# Nanobody design against a Bacteroidota dephospho-CoA kinase

The target is dephospho-CoA kinase from Bacteroidota.

Target sequence: MALRVGLTGGIGSGKSTVAKVFEVLGIPVYYADEAARHIMNADPLLREQIIQHFGDDAYDNNILNRKYLAGIVFNDPAKLELLNSLVHPATIRDGEKWMQAQTTPYAVKEAALIFESGSQSQLDYVIGVSAPDALRIHRTMQRDHITREDVIARMSKQVKQVIKMRLCDFVVYNDEQQPVIPQVLKLHEQLLALSQQAVSA

Starting nanobody, numbered sequentially along the chain: QVQLVESGGGLVQAGGSLRLSCAASGITFSRALTAWYRQDPGKQRALVARIGTYGRTFYDDSVKGRFTISRDNAKNTVHLQMNSLKPEDTAVYYCNAVDAKEVKNYWGQGTQVTVSS

Predicted starting complex, target first:
């Protein structure tokens, strides 16, 4: 049974870039945010529940209308919590099934909201990806074509990076000063060693 | 210097209970993967129960529902509550902690558990 390793980071930290280095090393990665979006389209019960609470406009030609849902939940914490309460259990169940199928020494679950969702309780270790706030804001503005104020609003809905990194067992720095690949290679060796101790002992 | 000290072993009749304790110095259990292992005469140590830094637990199938691992972060101790004990639970029990950053295993000296029929 594989060690269960979380990979998290705040908006703009570059956690997906780090995740891809693990994939190159032959480590399977579960991208939780993409999985959640897939499940919202593919799971008929979840789809019905979303339509019931958010209206028929939540889907356009059987495809999730992300803009519509984002508009409803952006300034409505109660509606955001409702949407998460519908989606979280299905995503957790899917991720658990995926993890149980892995035969590698360890496997990675990549997700932005590991600690915020409480899903760390299903993991053995968590890796945090850290980057300076200014760089995170710049990257997100460029990537998503949104304002600085919009990025800050998104960041405020997450656990502060300093706290998030303190909760992690390992930190990878994606700060344009330290190369990412050597850090991931070192961590890979550590995780292989830890996986042998957890299984063989 | 890391030290792990087990206590709470002894002789007990079948069906009885024991509570094993492991106190640590030089390592913080809330930041370590901690476990209880057992060793039968002439065999290698085997995992009995494990608790991670985020509270994820694992139990060997032979002890599920009878044994409970827990951690007291304030006292820096790990416990194994052993209920409904059977003669086949007789073994030396070892506290184990793994420092993930240095990838080092630490072991206690062991405590004998003997379950009489």
């Amino acid at each position: 049974m594989a060690l269960r390793v979380g990979l998290t980071g705040g908006i703009g930290s570059g956690k997906s870039t780090v995740a891809k280095v693990f994939e190159v090393l032959g480590i399977p990665v579960y991208y939780a945010d993409e999985a959640a979006r897939h499940i919202m389209n593919a799971d008929p019960l979840l789809r019905e529940q979303i339509i019931q609470h958010f209206g028929d406009d939540a889907y356009d030609n059987n495809i999730l209308n992300r803009k519509y849902l984002a508009g409803i939940v952006f300034n409505d914490p109660a509606k955001l919590e409702l949407l998460n309460s519908l989606v979280h259990p299905a995503t957790i169940r899917d991720g658990e099934k995926w993890m149980q199928a892995q035969t590698t020494p360890y496997a990675v679950k990549e997700a932005a909201l590991i600690f915020e969702s409480g899903s760390q309780s299903q993991l053995d270790y968590v890796i945090g990806v850290s980057a300076p706030d200014a760089l995170r804001i710049h990257r997100t503005m460029q990537r998503d074509h949104i304002t600085r104020e919009d990025v800050i609003a998104r960041m405020s809905k997450q656990v502060k990076q300093v706290i998030k990194m303190r909760l992690c067992d390992f930190v990878v720095y994606n700060d344009e000063q330290q190369p990412v690949i050597p850090q991931v290679l070192k961590l890979h060796e550590q995780l292989l060693a830890l996986s042998q101790q957890a299984v063989s002992a | 210097q890391v030290q792990l000290v087990e206590s709470g072993g002894g002789l007990v009749q079948a069906g009885g209970s024991l509570r094993l304790s492991c106190a640590a110095s030089g390592i913080t259990f809330s930041r370590a993967l901690t476990a209880w292992y057992r060793q039968d005469p002439g065999k290698q140590r085997a995992l009995v129960a494990r608790i991670g830094t985020y509270g994820r637990t694992f139990y060997d199938d032979s002890v599920k529902g009878r044994f409970t691992i827990s951690r007291d972060n304030a006292k820096n101790t790990v416990h194994l509550q052993m209920n409904s004990l059977k003669p086949e639970d007789t073994a030396v029990y070892y506290c184990n902690a793994v420092d993930a950053k240095e990838v080092k295993n630490y072991w206690g000296q062991g405590t004998q558990v003997t379950v009489s029929s």

All structures and effects on binding described here are computed, and none has been tested by experiment.

Step 1. Thr53Lys in CDR2 and Ala100Phe in CDR3 are together predicted to destabilize the complex relative to the starting design, which remains the reference. Thr53 only grazes target Asp124 and Asp169, whereas lysine forms a salt bridge with Asp169. Phe100 keeps alanine's contacts with target Tyr125 and Phe170 and adds Asp169 and Leu194. However, binder Lys101 loses its backbone hydrogen bond to target Gln190. The larger ring may displace CDR3, though the effects of the two swaps cannot be separated.

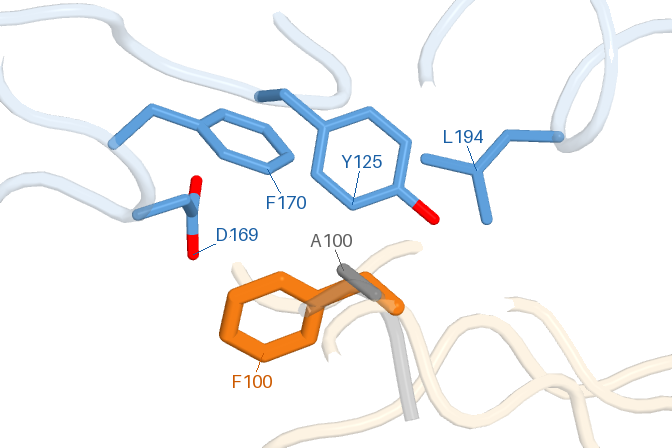
Ala100Phe beside target Tyr125, Asp169, Phe170 and Leu194, with the old side chain in gray, the new one in orange and target residues in blue. Throughout, dashed lines are the polar contacts of just the one model drawn; a bond that most other predictions lack is treated as absent in the text.

Step 2. With Asn105Ala in CDR3, predicted affinity is higher, and this design becomes the reference. Asparagine hydrogen-bonds to Gln197 on a target helix, while alanine hardly reaches it. Binder Trp107, in the framework, gains contact with target Ala201. An exposed hydrogen bond competes with water and may be worth little, and a smaller residue might let the binder settle closer. That explanation is tentative, since the same Trp107 contact also appears in step 1.

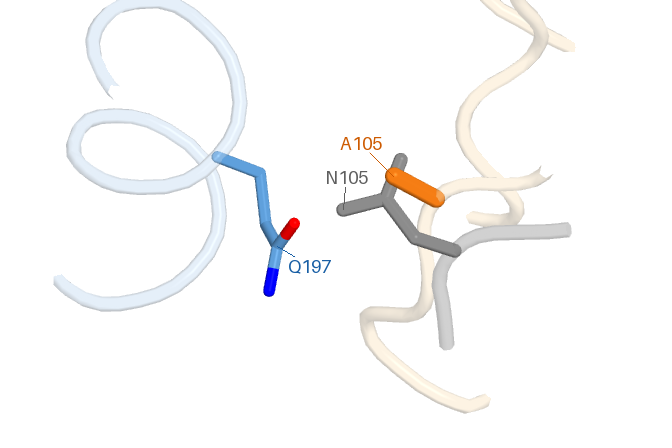
Asn105Ala next to target Gln197.

Step 3. Tyr54Val in CDR2 is predicted to destabilize the complex severely and is dropped. In the reference, the tyrosine lies against target Phe115, Gln120, Asp124, Tyr125, Val126 and Asp169, and hydrogen-bonds to Asp169 and the backbone of Leu167. The valine variant has no reliable modeled binding position. Valine is short and has no polar group on its side chain, so it probably neither fills this site nor satisfies its polar partners. As a lone swap, it shows how heavily the modeled complex depends on Tyr54.

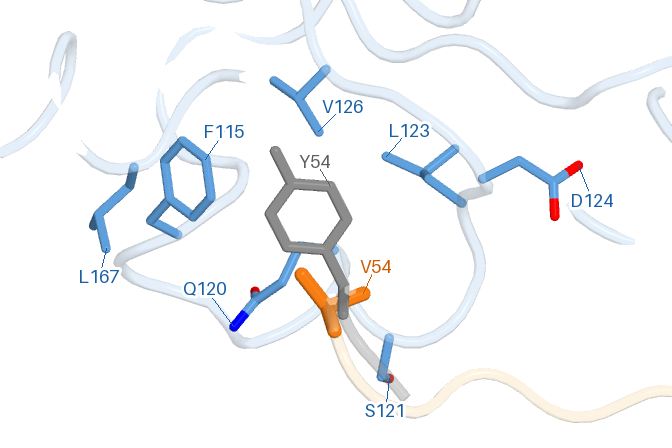
Tyr54Val laid onto the reference pose, among target residues including Phe115, Gln120, Asp124, Val126 and Leu167.

Step 4. Pairing Tyr54Lys with Arg56His, both in CDR2, gives a much lower predicted affinity, and the reference stands. Lys54 keeps the hydrogen bond to the target's Leu167 backbone and forms a salt bridge with Asp169, but loses the ring's contacts with Phe115, Asp124 and Tyr125. Arg56 has a salt bridge to target Asp124 while lying close to the like-charged Arg4. Histidine instead hydrogen-bonds to both, and its backbone bonds to that of Ser121. Binder Arg50 and Thr53 also gain polar contacts with target Asp124 and Asp169, respectively. In light of step 3, these additions probably fail to make up for the missing aromatic ring.

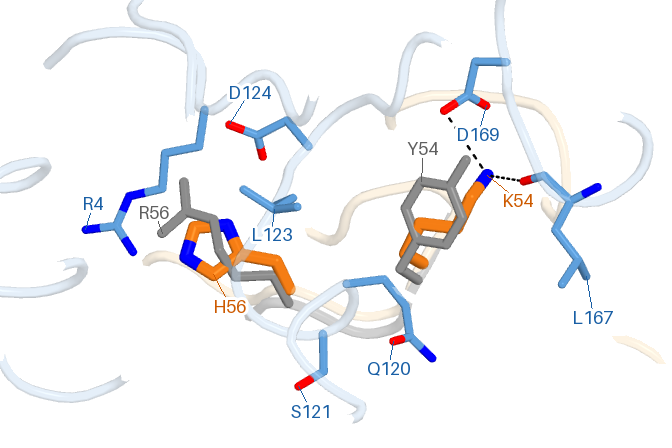
Tyr54Lys and Arg56His with target residues including Arg4, Gln120, Asp124, Leu167 and Asp169.

Step 5. Tyr54Ile with Ala100Thr is expected to destabilize the complex greatly, so neither swap is kept. The variant cannot be placed on the target with confidence. Isoleucine offers more nonpolar bulk than valine but still lacks tyrosine's flat ring and hydroxyl. Threonine brings a branched, polar side chain to where Ala100 now meets target Tyr125, Phe170 and Leu194. Losing Tyr54 could account for the result, which leaves the effect of threonine unknown.

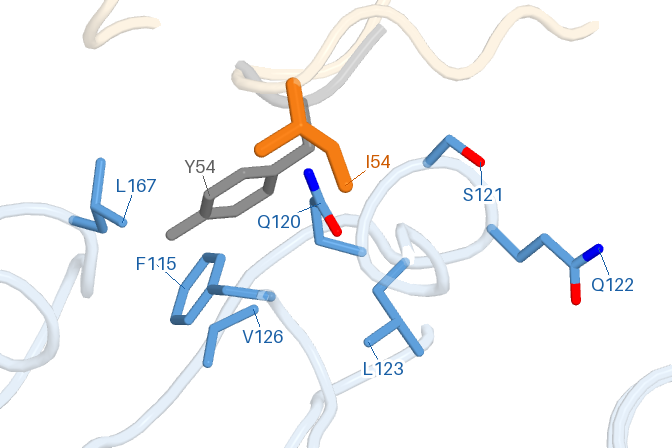
Tyr54Ile overlaid on the reference pose, near target residues including Phe115, Gln120, Val126 and Leu167.

Step 6. Arg56Asn alone lowers predicted affinity and is not carried forward. Asparagine stays in contact with target Gln122 and Leu123 and adds a backbone hydrogen bond to Ser121. However, it no longer reaches Arg4, and the salt bridge with Asp124 becomes a hydrogen bond. Binder Tyr54 also loses its contact with Asp124. Removing the like charge near Arg4 is therefore not enough, perhaps because arginine's length and salt bridge outweigh the repulsion.

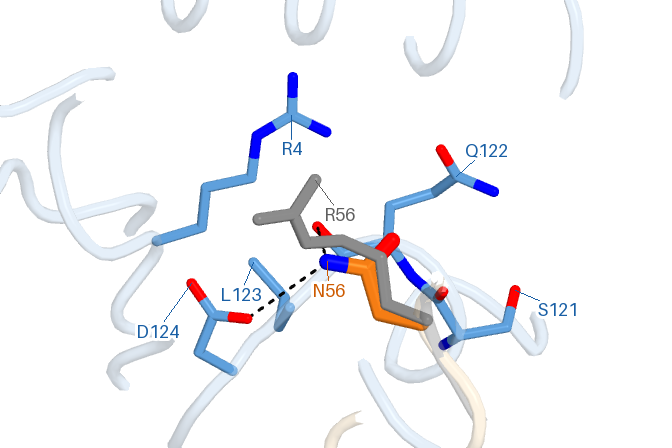
Arg56Asn beside target Arg4, Ser121, Gln122, Leu123 and Asp124.

Step 7. For Tyr54Arg plus Arg56Lys, predicted affinity is far lower, and the reference is unchanged. No dependable binding geometry emerges. Arginine at 54 could in principle pair with target Asp169, but its flexible chain is a poor copy of a ring that rests against Phe115 and Val126. Lysine at 56 retains the positive charge near target Arg4 and has less hydrogen-bonding capacity than arginine. The earlier steps make position 54 the likelier cause.

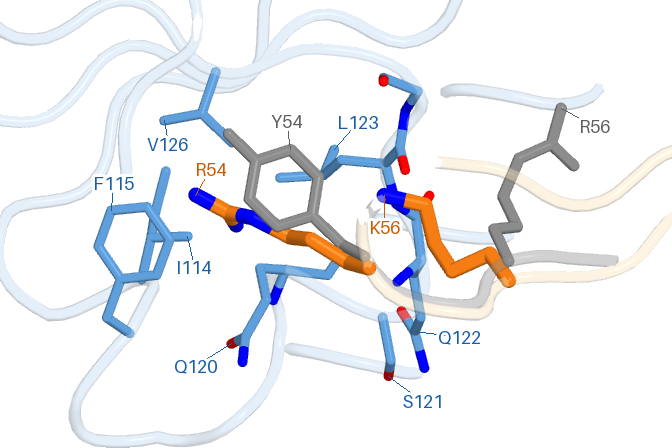
Tyr54Arg and Arg56Lys superimposed on the reference pose, with target residues including Phe115, Gln120, Leu123, Asp124 and Val126.

Step 8. Thr53Asp and Arg56Lys are predicted to destabilize the complex strongly, and both are set aside. Although Tyr54 is intact, the modeled binding position is again unreliable. Thr53 sits at the edge of target Asp124 and Asp169, so aspartate would put a negative charge beside an already acidic patch. Repulsion is a plausible explanation, but Lys56 may also contribute by weakening the link that Arg56 makes to Asp124.

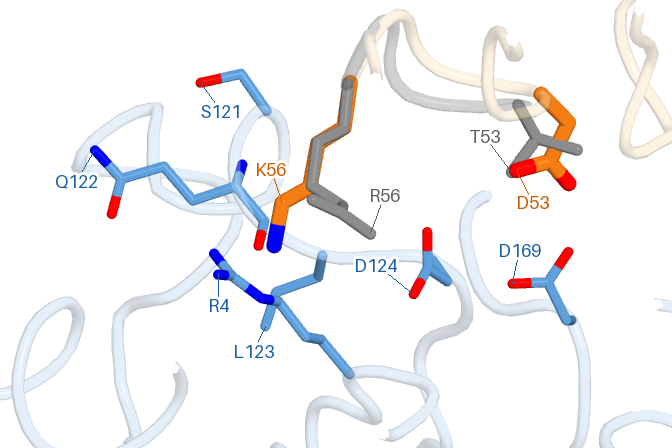
Thr53Asp and Arg56Lys laid onto the reference pose, near target residues including Arg4, Asp124 and Asp169.

Step 9. The combination of Thr53Arg and Arg56Tyr is predicted to stabilize the complex and becomes the new reference, retaining Ala105. Where threonine made only glancing contact, Arg53 forms a salt bridge with target Asp169 and a hydrogen bond to the Leu167 backbone. Tyr56 gives up the salt bridge to Asp124 but lies against target Arg4 and Gln122 and hydrogen-bonds to Arg4. In effect, a positive charge moves from a site with a like-charged neighbor to an acidic one, while position 56 keeps the reach that asparagine lacked. Both swaps make chemical sense, but neither is tried alone.

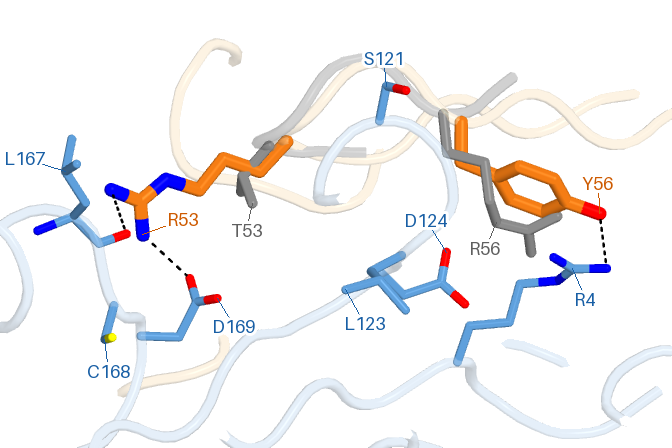
Thr53Arg and Arg56Tyr with target residues including Arg4, Asp124, Leu167 and Asp169.

Step 10. Tyr54Arg together with Val98Gln in CDR3 sharply lowers predicted affinity, and the reference stays. The variant has no trustworthy placement on the target. Val98 rests against target Gln197, and glutamine would make that contact longer and more polar. The more probable cause is the loss of Tyr54 and its contacts, which the new Arg53 and Tyr56 apparently cannot offset.

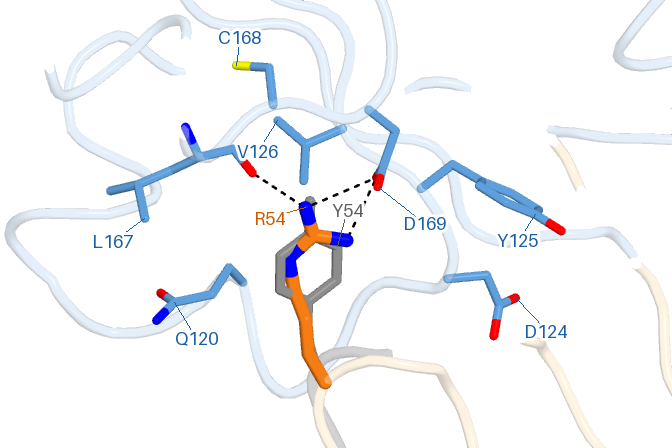
Tyr54Arg among target residues including Gln120, Asp124, Tyr125, Val126, Leu167 and Asp169.

Step 11. Lys104Arg in CDR3 leaves predicted affinity essentially unchanged and is not adopted. Lysine has no consistent contact with the target, and arginine merely brushes target Gln197. Binder Ala100 loses its contact with target Phe170, with no evident net cost. Position 104 seems peripheral enough that either basic residue serves.

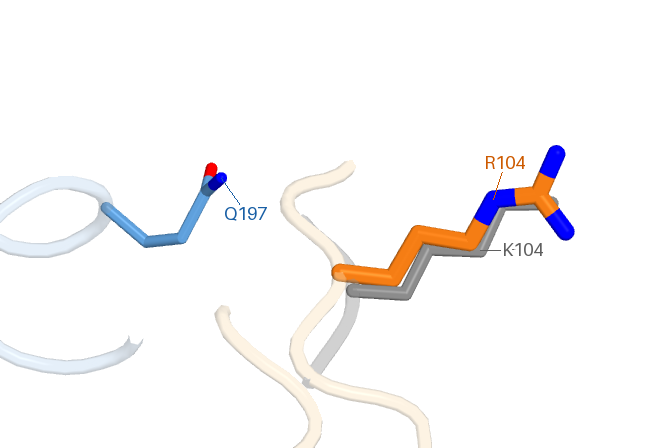
Lys104Arg near target Gln197.

Step 12. Ala100Gly is predicted to destabilize the complex, so alanine is retained. Its methyl group meets a hydrophobic patch formed by target strand residues Tyr125 and Phe170 and helix residue Leu194. Glycine is left with only faint contact there. The likely cost is the lost nonpolar packing, perhaps with added flexibility in CDR3.

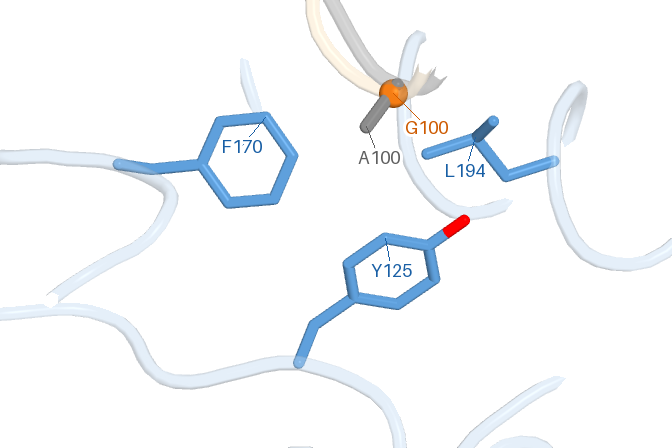
Ala100Gly facing target Tyr125, Phe170 and Leu194.

Step 13. Predicted affinity is much lower with the CDR2 swaps Arg50Ile and Phe58Ile, and both are discarded. In the reference, Arg50 has a salt bridge to target Asp124 and a hydrogen bond to the Ala198 backbone, while Phe58 lies against target Met1. The variant yields no credible bound arrangement. Isoleucine cannot supply either of arginine's polar interactions, which may matter more now that position 56 no longer pairs with Asp124 by charge. The loss of the ring at 58 could also play a part.

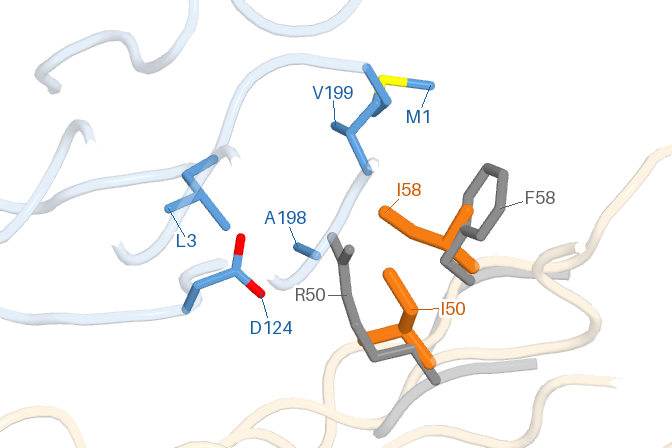
Arg50Ile and Phe58Ile with target residues including Met1, Asp124 and Ala198.

Step 14. Arg50Ala with Tyr54Arg is predicted to destabilize the complex profoundly, leaving the reference in place. The binding position is too uncertain to show new contacts. Alanine removes the salt bridge to target Asp124, and arginine replaces the ring that spans Phe115, Val126 and Asp169. Because every other variant lacking Tyr54 also fares very poorly, this step says little about Arg50 itself.

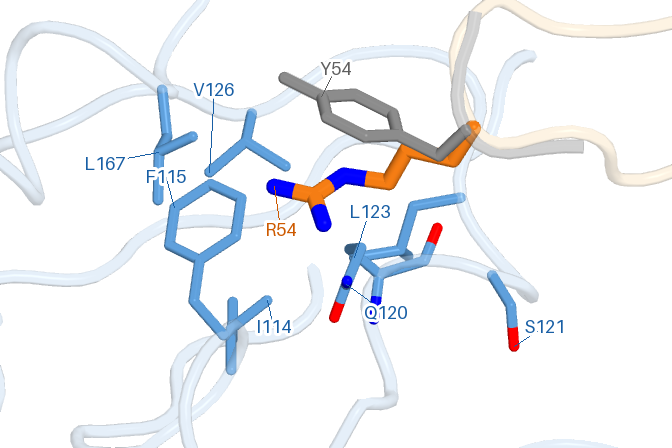
Tyr54Arg overlaid on the reference pose, near target residues including Phe115, Gln120, Val126 and Leu167.

Step 15. Leu33Met in CDR1 and Gly52Ser in CDR2 give a higher predicted affinity, and both are kept. Leu33 only skims target Leu3, Asp124, Tyr125 and Ala198, whereas the longer, more flexible methionine settles against Asp124 and Tyr125. Gly52 has no stable contact, but serine touches Asp124 and hydrogen-bonds to the target's Leu123 backbone. Binder Arg53 also gains contact with Leu167 and hydrogen bonds to the backbones of Arg166 and Cys168, while Arg50 loses its bond to Ala198. The pair appears to seat CDR2 more snugly, though each swap's share is unknown.

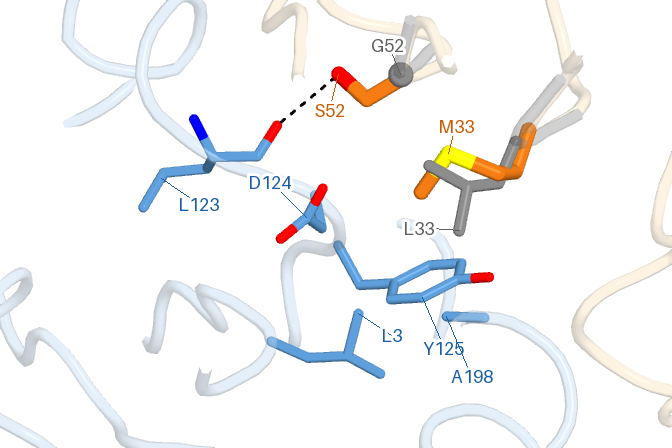
Leu33Met and Gly52Ser beside target Leu3, Leu123, Asp124, Tyr125 and Ala198.

The step 15 design is the best overall, carrying Leu33Met, Gly52Ser, Thr53Arg, Arg56Tyr and Asn105Ala. Its interface is modeled with confidence, and its predicted affinity is far higher than that of the starting nanobody.

Final sequence: QVQLVESGGGLVQAGGSLRLSCAASGITFSRAMTAWYRQDPGKQRALVARISRYGYTFYDDSVKGRFTISRDNAKNTVHLQMNSLKPEDTAVYYCNAVDAKEVKAYWGQGTQVTVSS

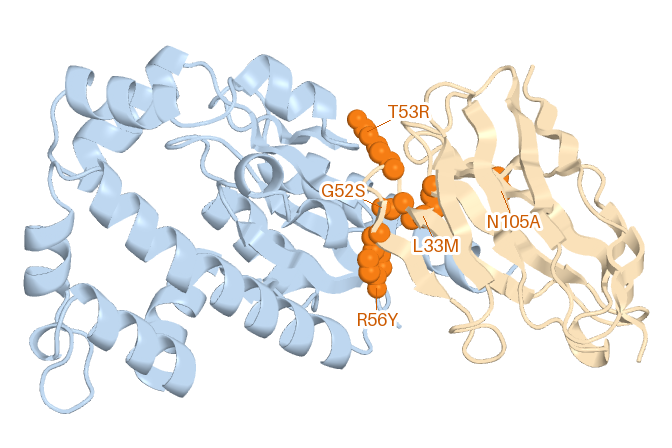
The whole final complex, with the target in pale blue, the binder in pale orange and side chains that differ from the start as orange spheres.

Above all, the predictions favor tyrosine at binder position 54, with its ring against target Phe115, Tyr125 and Val126 and hydrogen bonds to Leu167 and Asp169. Around it, they favor positive charges facing the target's acidic loop residues, with Arg50 at Asp124 and Arg53 at Asp169. The best design also has a large, neutral hydrogen-bonding residue, Tyr56, against target Arg4, and uses Met33 and Ser52 to fill in around Leu123, Asp124 and Tyr125. Support for these surrounding choices comes from paired swaps.

In CDR3, the predictions favor alanine at 100 against target Tyr125 and Phe170, and alanine over asparagine at 105. Binder Val103 supplies nonpolar contact with the helix bearing Gln190, Ala193 and Leu194, although it is never varied. The models argue against aliphatic or basic replacements for Tyr54, asparagine at 56 and glycine at 100. With less certainty, they also disfavor an acid at 53, lysine at 56, a bulky ring at 100, and giving up Arg50 and Phe58 together.